# Designing a minibinder for a DUF1499 protein

A phenylalanine in a loop of the target, a bacterial DUF1499 domain-containing protein, sits among side chains from several helices of a 94-residue minibinder. Nothing here is measured: the structures and the effects on binding are all computed predictions.

Target sequence: MGACPAAPKCVSSDENRPAHKVSPFEIVVPAAEAWRIVRSLVSDLPRTQIVTATSDYIHAECSSRIFGFIDDLELHLRASQGIIAVRSVARLGYSDLGVNRRRVERLRALLRGRGVIK

Starting binder: QKKIDLNKMKNLFLKLLEKLSKKDKKELAKKLAKAEDEGTEKSLKEFFDLSKKFVRKYFGSKSKDIKEFLKFLDIYFKLLVNNPDISINDLFSN

This is the structural model for those sequences.
């Protein structure tokens, strides 16, 4: 997953800058099980279309409910580290009004509710 | 019926976000989060009313494009209230 742009429209678990940083998803089940559940949850997210899905990578396009802006959600399974890395970024504009951070934290809550992550 | 140029409306909203002060941006972000979480007519109205207030504050209301944008915001608010699961991209694609 690429680095975030400087603009306040991107969050990533690979970022160290506080404005862009989110925690990775810390897996508590076998990695393959976690990945199947993550793929299923992402595919069921509202206004979300998976563009690429492999054994360790997902890219999805997410449109906002209001105005239909397209954001990119990326997930990378890092089984040896016991985590799923995540990045969420708006394609257009300078600011996303916090939409991408809220998307990541909503996904965290769903995964936590399924017992997949801490 | 008039066709709405969704890309023009999206671009005007993005330009508004660039002009907002830090304080005004925080306020709009709070209303957006509430609208996303609750999805009620009240929460949507609060977001759209604040959006129109900031459009007038930062862009005025005299140009044809801004008048069209303010009208679009009213129309879109009503569509979202009446069709809570609608995708705006699909609605205006035809």
């Amino acid at each position: 997953m690429g680095a975030c742009p400087a603009a306040p429209k991107c969050v990533s678990s690979d970022e160290n800058r506080p404005a862009h940083k989110v925690s990775p998803f810390e897996i508590v089940v076998p990695a393959a099980e976690a990945w199947r559940i993550v793929r299923s949850l992402v595919s069921d997210l509202p206004r979300t279309q998976i563009v690429t899905a492999t054994s360790d990578y997902i890219h999805a396009e997410c449109s906002s409910r209001i105005f239909g802006f397209i954001d990119d959600l990326e997930l990378h399974l890092r089984a040896s580290q016991g985590i799923i890395a995540v990045r969420s970024v708006a394609r257009l504009g300078y600011s996303d009004l916090g939409v991408n951070r809220r998307r990541v934290e909503r996904l965290r809550a769903l995964l936590r509710g399924r017992g997949v992550i801490k | 019926q008039k066709k709405i140029d969704l890309n023009k409306m999206k671009n005007l909203f993005l330009k508004l976000l660039e002009k907002l002060s830090k304080k005004d941006k925080k306020e709009l972000a709070k209303k957006l989060a509430k609208a996303e979480d609750e999805g009620t007519e009240k929460s949507l109205k609060e977001f759209f009313d604040l959006s129109k207030k900031f459009v007038r504050k930062y862009f005025g209301s005299k140009s044809k494009d801004i008048k069209e944008f303010l009208k679009f915001l009213d129309i879109y608010f009503k569509l979202l209230v009446n069709n809570p699961d609608i995708s705006i991209n699909d609605l205006f694609s035809n």

That residue is target Phe67, with Arg65, Ile66 and Phe69 close by. On another target loop, Leu97 rests against binder helices 1 and 2. Every change is in the binder, and each variant is built on the current lead, the best design so far.

## Around Phe67 and its flanks

The binder is first altered by p.Glu36Ser and p.Tyr76Lys. Glu36, in helix 2, forms a salt bridge with target Arg102; Tyr76, in helix 4, touches target Ile66 and hydrogen-bonds to the Arg65 backbone. The predicted grip loosens. No reliable pose emerges, and losing either the salt bridge or the ring could be responsible.

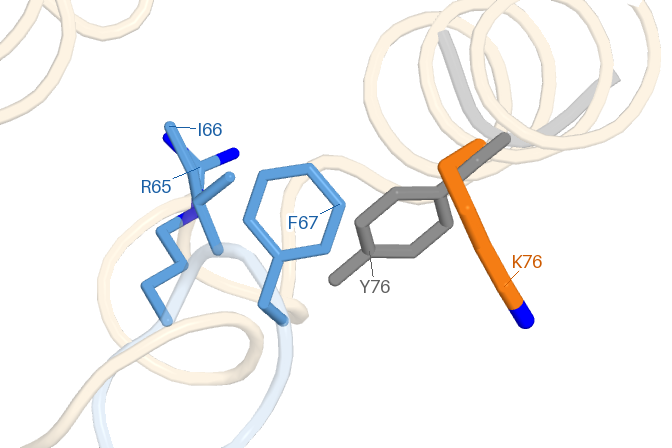
p.Tyr76Lys overlaid on the earlier pose, with the old side chain gray, the new one orange, and target Arg65, Ile66 and Phe67 blue. Dashes in these pictures mark polar contacts in a single prediction; the text follows the consensus of the predictions, so the two can differ.

In helix 2, p.Ala29Met enlarges a residue lying against target Leu97. The model suggests lower affinity than before. It cannot place this binder with confidence, so crowding is only a guess.

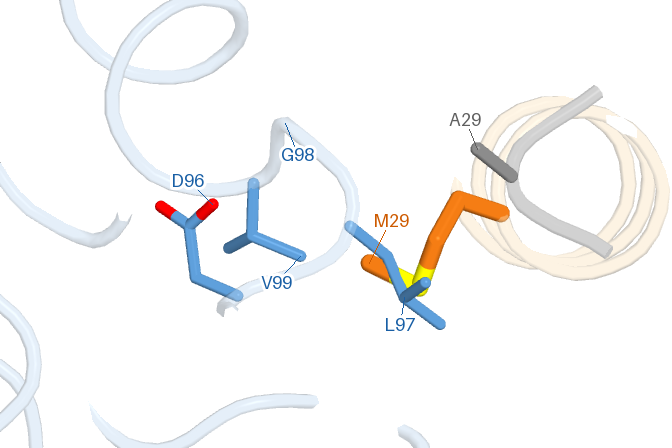
p.Ala29Met overlaid on the earlier pose, beside target Asp96, Leu97, Gly98 and Val99.

Next, p.Phe13Tyr alters a helix 1 ring touching target Phe67 and Phe69, while p.Gly39Phe replaces a loop glycine that grazes target Arg65. This variant is predicted to bind more tightly and becomes the current lead. Tyr13 keeps the Phe67 contact, Phe39 lies against Arg65, and a backbone hydrogen bond to that arginine passes from binder Pro84 to Glu36. The new ring probably offers the arginine a broad face, though this pair alone cannot apportion credit.

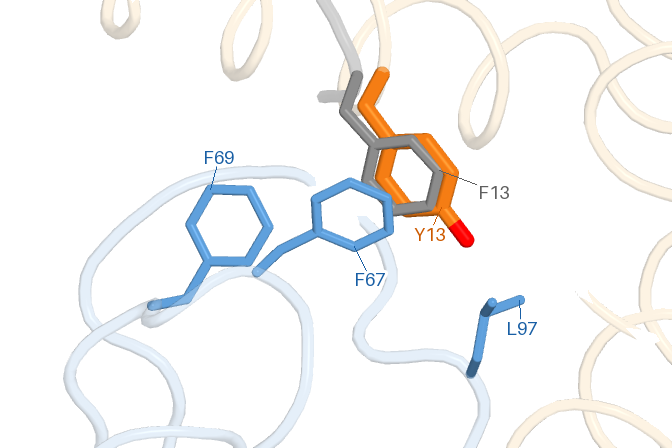
p.Phe13Tyr with target Phe67, Phe69 and Leu97.

Binder Leu14, in helix 1, touches target Phe69 and Gly93, and Ala33, in helix 2, touches target Arg102. With p.Leu14Tyr and p.Ala33Glu in place, the binder is expected to bind far worse. Tyr14 reaches target Leu92, and Glu33 takes the Arg102 salt bridge while binder Glu36 turns to the target backbone at Arg65 and Ile66. Either the ring's bulk or competition between neighbouring carboxylates may be costly.

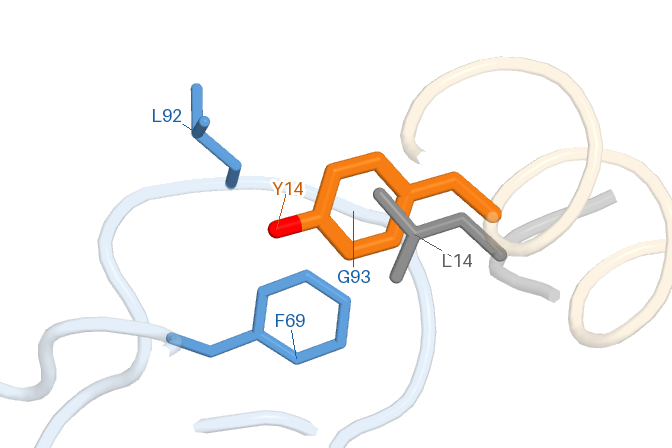
p.Leu14Tyr with target Phe69, Leu92 and Gly93.

The pair p.Leu17Met and p.Tyr76Gln changes a helix 1 contact with target Leu97, and the tyrosine that now both touches target Ile66 and bonds to its backbone. The prediction is weakened binding relative to the current lead. Met17 still meets Leu97, and Gln76 keeps the hydrogen bond but leans on target Phe67 instead. Lost aromatic cover over Ile66 is one possible cause.

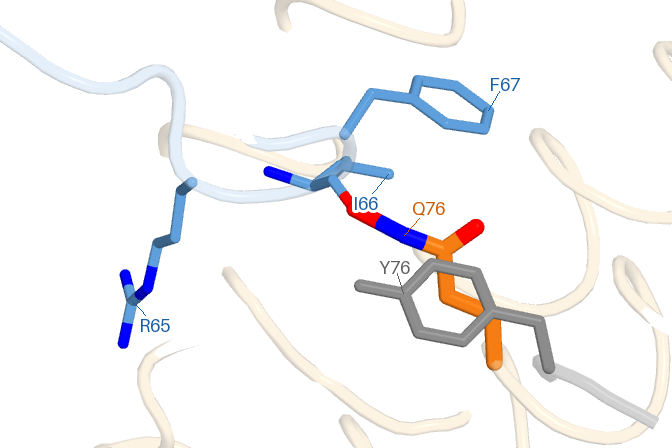
p.Tyr76Gln with target Arg65, Ile66 and Phe67.

The binder next takes p.Tyr13Arg, replacing a ring against target Phe67, and p.Ala35Pro, at a helix 2 position just brushing target Ile66. Its modelled grip loosens greatly, and no dependable pose is found. A charge beside Phe67 and a proline within a helix are both plausible liabilities.

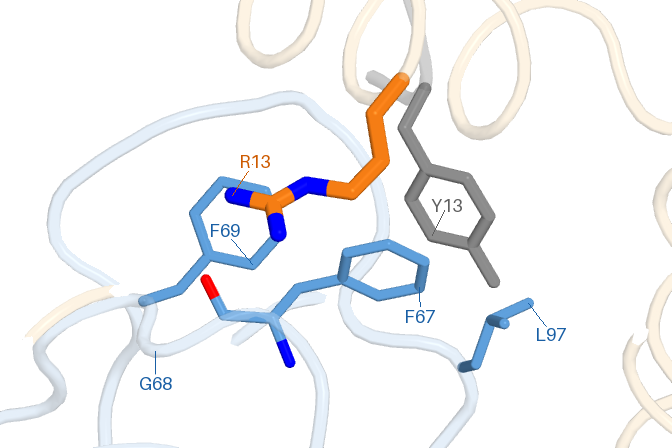
p.Tyr13Arg overlaid on the earlier pose, with target Phe67, Gly68, Phe69 and Leu97.

With p.Leu14Phe and p.Leu28His, rings replace the leucine against target Phe69 and Gly93 and a helix 2 leucine against target Leu97. The model suggests that affinity falls. Phe14 adds target Leu92 and His28 still meets Leu97, but binder Lys25 leaves target Ser95 and the Glu36 salt bridge is lost. Extra bulk may shift the fit, or histidine may be too polar beside Leu97.

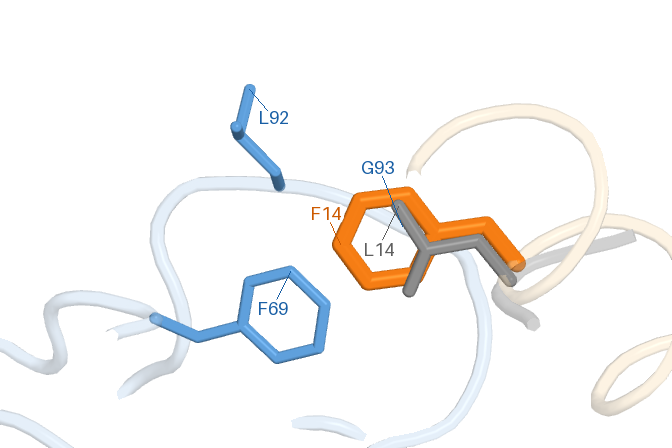
p.Leu14Phe with target Phe69, Leu92 and Gly93.

Together, p.Phe39Gly and p.Tyr76Arg remove the rings lying on target Arg65 and Ile66, respectively. This variant is predicted to bind less tightly than the current lead. Arg76 hydrogen-bonds to the backbone of both residues, Gly39 hardly reaches Arg65, and binder Glu36 loses its backbone bond. The new polar contacts apparently do not repay the lost packing.

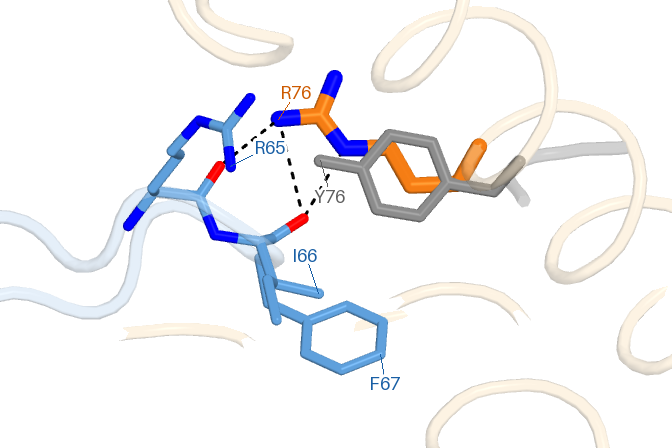
p.Tyr76Arg with target Arg65, Ile66 and Phe67.

The leucine facing target Phe69 and Gly93 now changes alone. With p.Leu14Met in place, the binder is expected to bind worse. Met14 keeps both contacts and adds target Leu92, while binder Glu36 gains target Ile66, so the contacts do not explain the decline. Given the tyrosine and phenylalanine variants, I suspect leucine's compact, branched shape fits best.

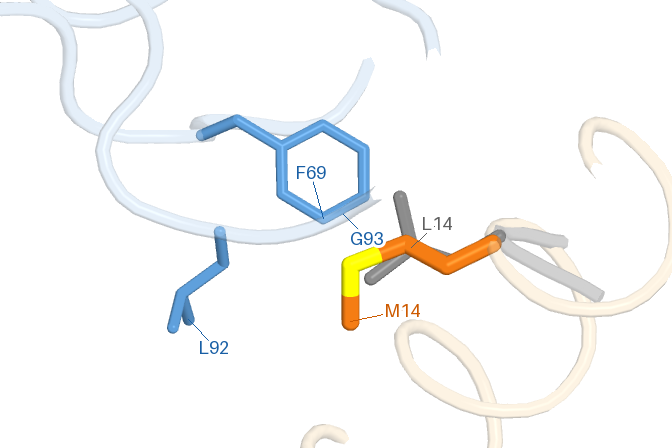
p.Leu14Met with target Phe69, Leu92 and Gly93.

The changes p.Phe39Arg and p.Leu73Lys replace the ring on target Arg65 and a helix 4 leucine on target Phe67. Computed binding is greatly weakened, with no trustworthy pose to inspect. Repulsion between arginines, or a lysine buried against Phe67, could account for it.

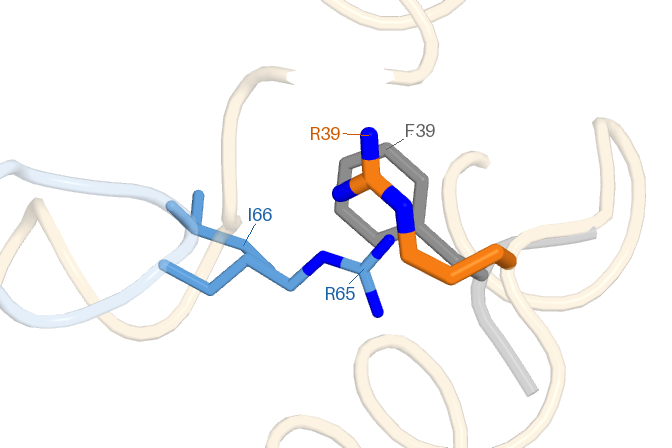
p.Phe39Arg overlaid on the earlier pose, with target Arg65 and Ile66.

## The Leu97 loop and the target's arginines

In helix 2, p.Lys25Arg alters a side chain touching target Ser95 and Leu97. The predicted grip tightens, and this becomes the current lead. Arg25 meets target Tyr94 and Leu97, and binder Leu14 gains target Leu92. Since the charge is unchanged, the flat guanidinium group probably suits the tyrosine better than lysine's tip does.

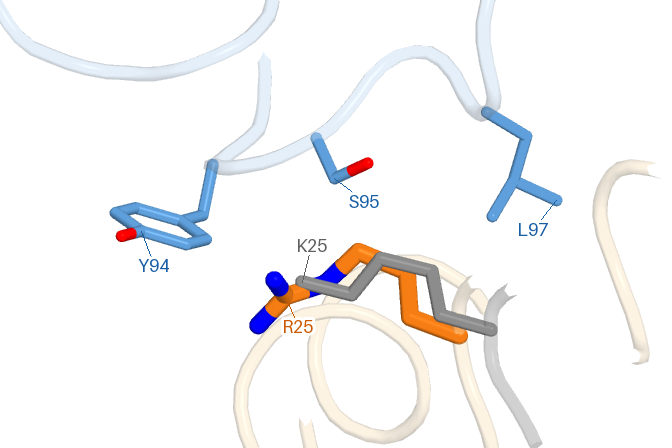
p.Lys25Arg with target Tyr94, Ser95 and Leu97.

On this background, p.Ala29Met again replaces the alanine against target Leu97. The model puts affinity lower than before. Met29 still touches Leu97, but binder Glu18 loses target Tyr94, suggesting that the longer side chain nudges this loop away.

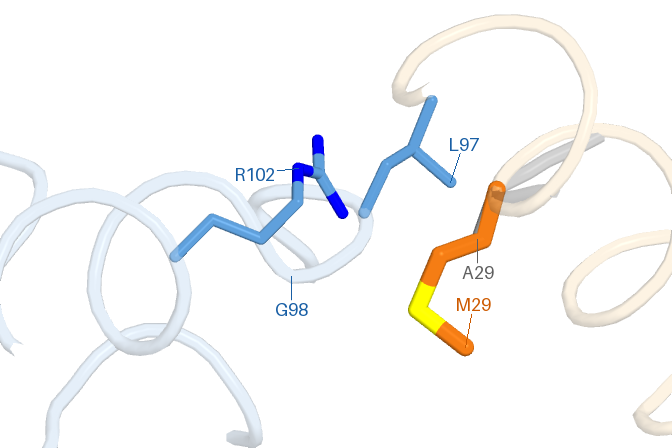
p.Ala29Met with target Leu97, Gly98 and Arg102.

By itself, p.Phe39Gly takes away the loop ring resting on target Arg65. The variant is predicted to bind less tightly than the current lead. Glycine scarcely contacts the arginine, and binder Glu36 loses its backbone hydrogen bond to it. This isolates a contribution from Phe39, which may hold Arg65 in position for that bond.

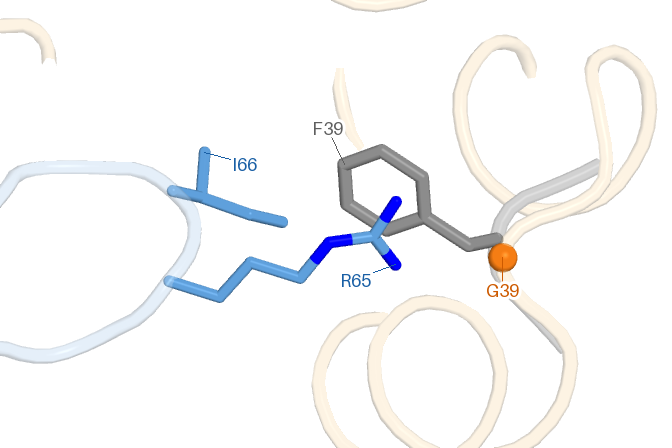
p.Phe39Gly with target Arg65 and Ile66.

Binder Asp37, in helix 2, only skims target Arg106. With p.Asp37Asn in place, expected binding is about the same, and the current lead stays. Asn37 makes no lasting target contact, so this peripheral charge seems to matter little.

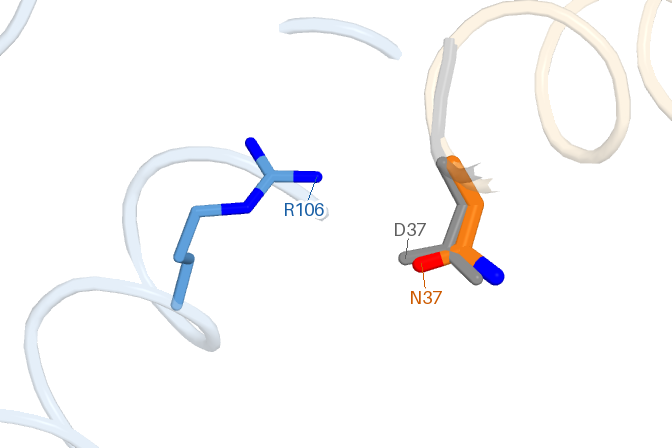
p.Asp37Asn with target Arg106.

In helix 1, p.Leu17Val shortens a side chain touching target Leu97. The prediction is improved binding, and the change is carried forward. Val17 retains Leu97 and also meets target Ser95, perhaps because a smaller residue lets the loop settle closer.

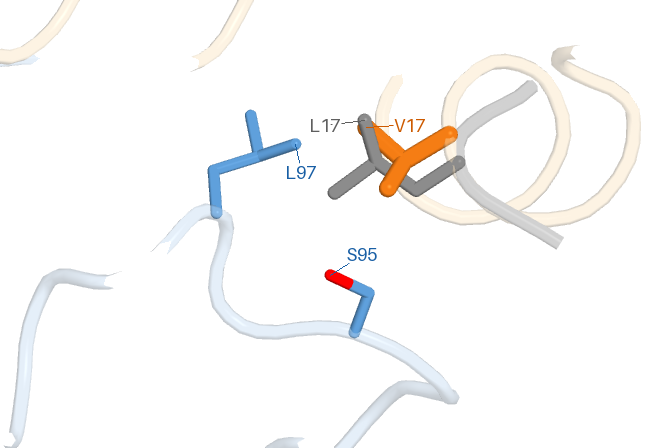
p.Leu17Val with target Ser95 and Leu97.

## The surface facing Ile66

The binder is altered by p.Ser51Ala, at a helix 3 position without persistent target contact, and p.Tyr76Phe, at the ring that touches target Ile66 and bonds to its backbone. Its predicted grip tightens, and both changes are kept. Phe76 gives up the hydrogen bond but contacts target Ile66 and Phe67; binder Leu44 gains Ile66 as binder Leu73 leaves Phe67. A wholly nonpolar ring may suit this patch, although Ala51, still away from the target, could help by stabilizing its helix.

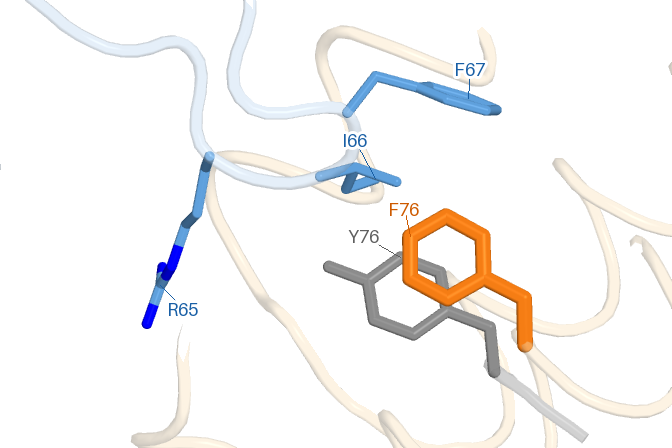
p.Tyr76Phe with target Arg65, Ile66 and Phe67.

## The whole interface

The best design carries p.Phe13Tyr, p.Leu17Val, p.Lys25Arg, p.Gly39Phe, p.Ser51Ala and p.Tyr76Phe. It is predicted to bind far better than the start, with a confidently modelled interface.

Final binder: QKKIDLNKMKNLYLKLVEKLSKKDRKELAKKLAKAEDEFTEKSLKEFFDLAKKFVRKYFGSKSKDIKEFLKFLDIFFKLLVNNPDISINDLFSN

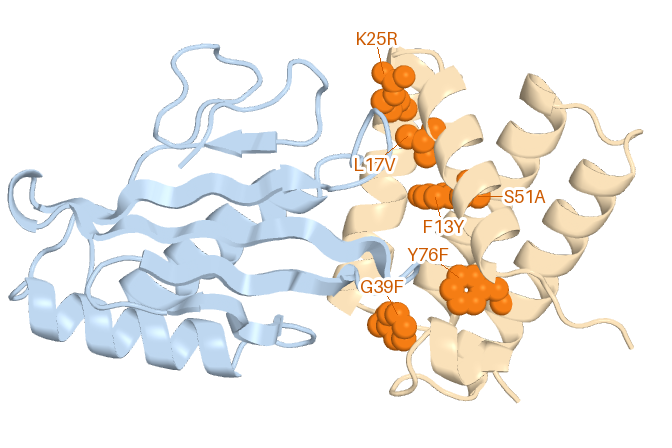
The final complex, with the target pale blue, the binder pale orange, and side chains that differ from the start as orange spheres.

The predictions favor a hydrophobic enclosure for target Ile66 and Phe67, built from aromatic rings at binder positions 13, 47, 48, 72 and 76, with Leu44 and Ile88. Against target Phe69, they prefer leucine at binder position 14. Around target Leu97, they favor small side chains at binder positions 17 and 29, alongside Leu28 and Leu32, with Arg25 reaching target Tyr94. Target Arg65 is best served by a ring at binder position 39, while binder Glu36 links it to target Arg102.

They argue against enlarging binder position 29 or stripping the ring from 39. Charges facing target Ile66 and Phe67, and proline in helix 2, also look unwise, though that evidence comes from paired changes. Added contacts alone are a poor guide here: the predictions favor nonpolar side chains sized to fit these loops.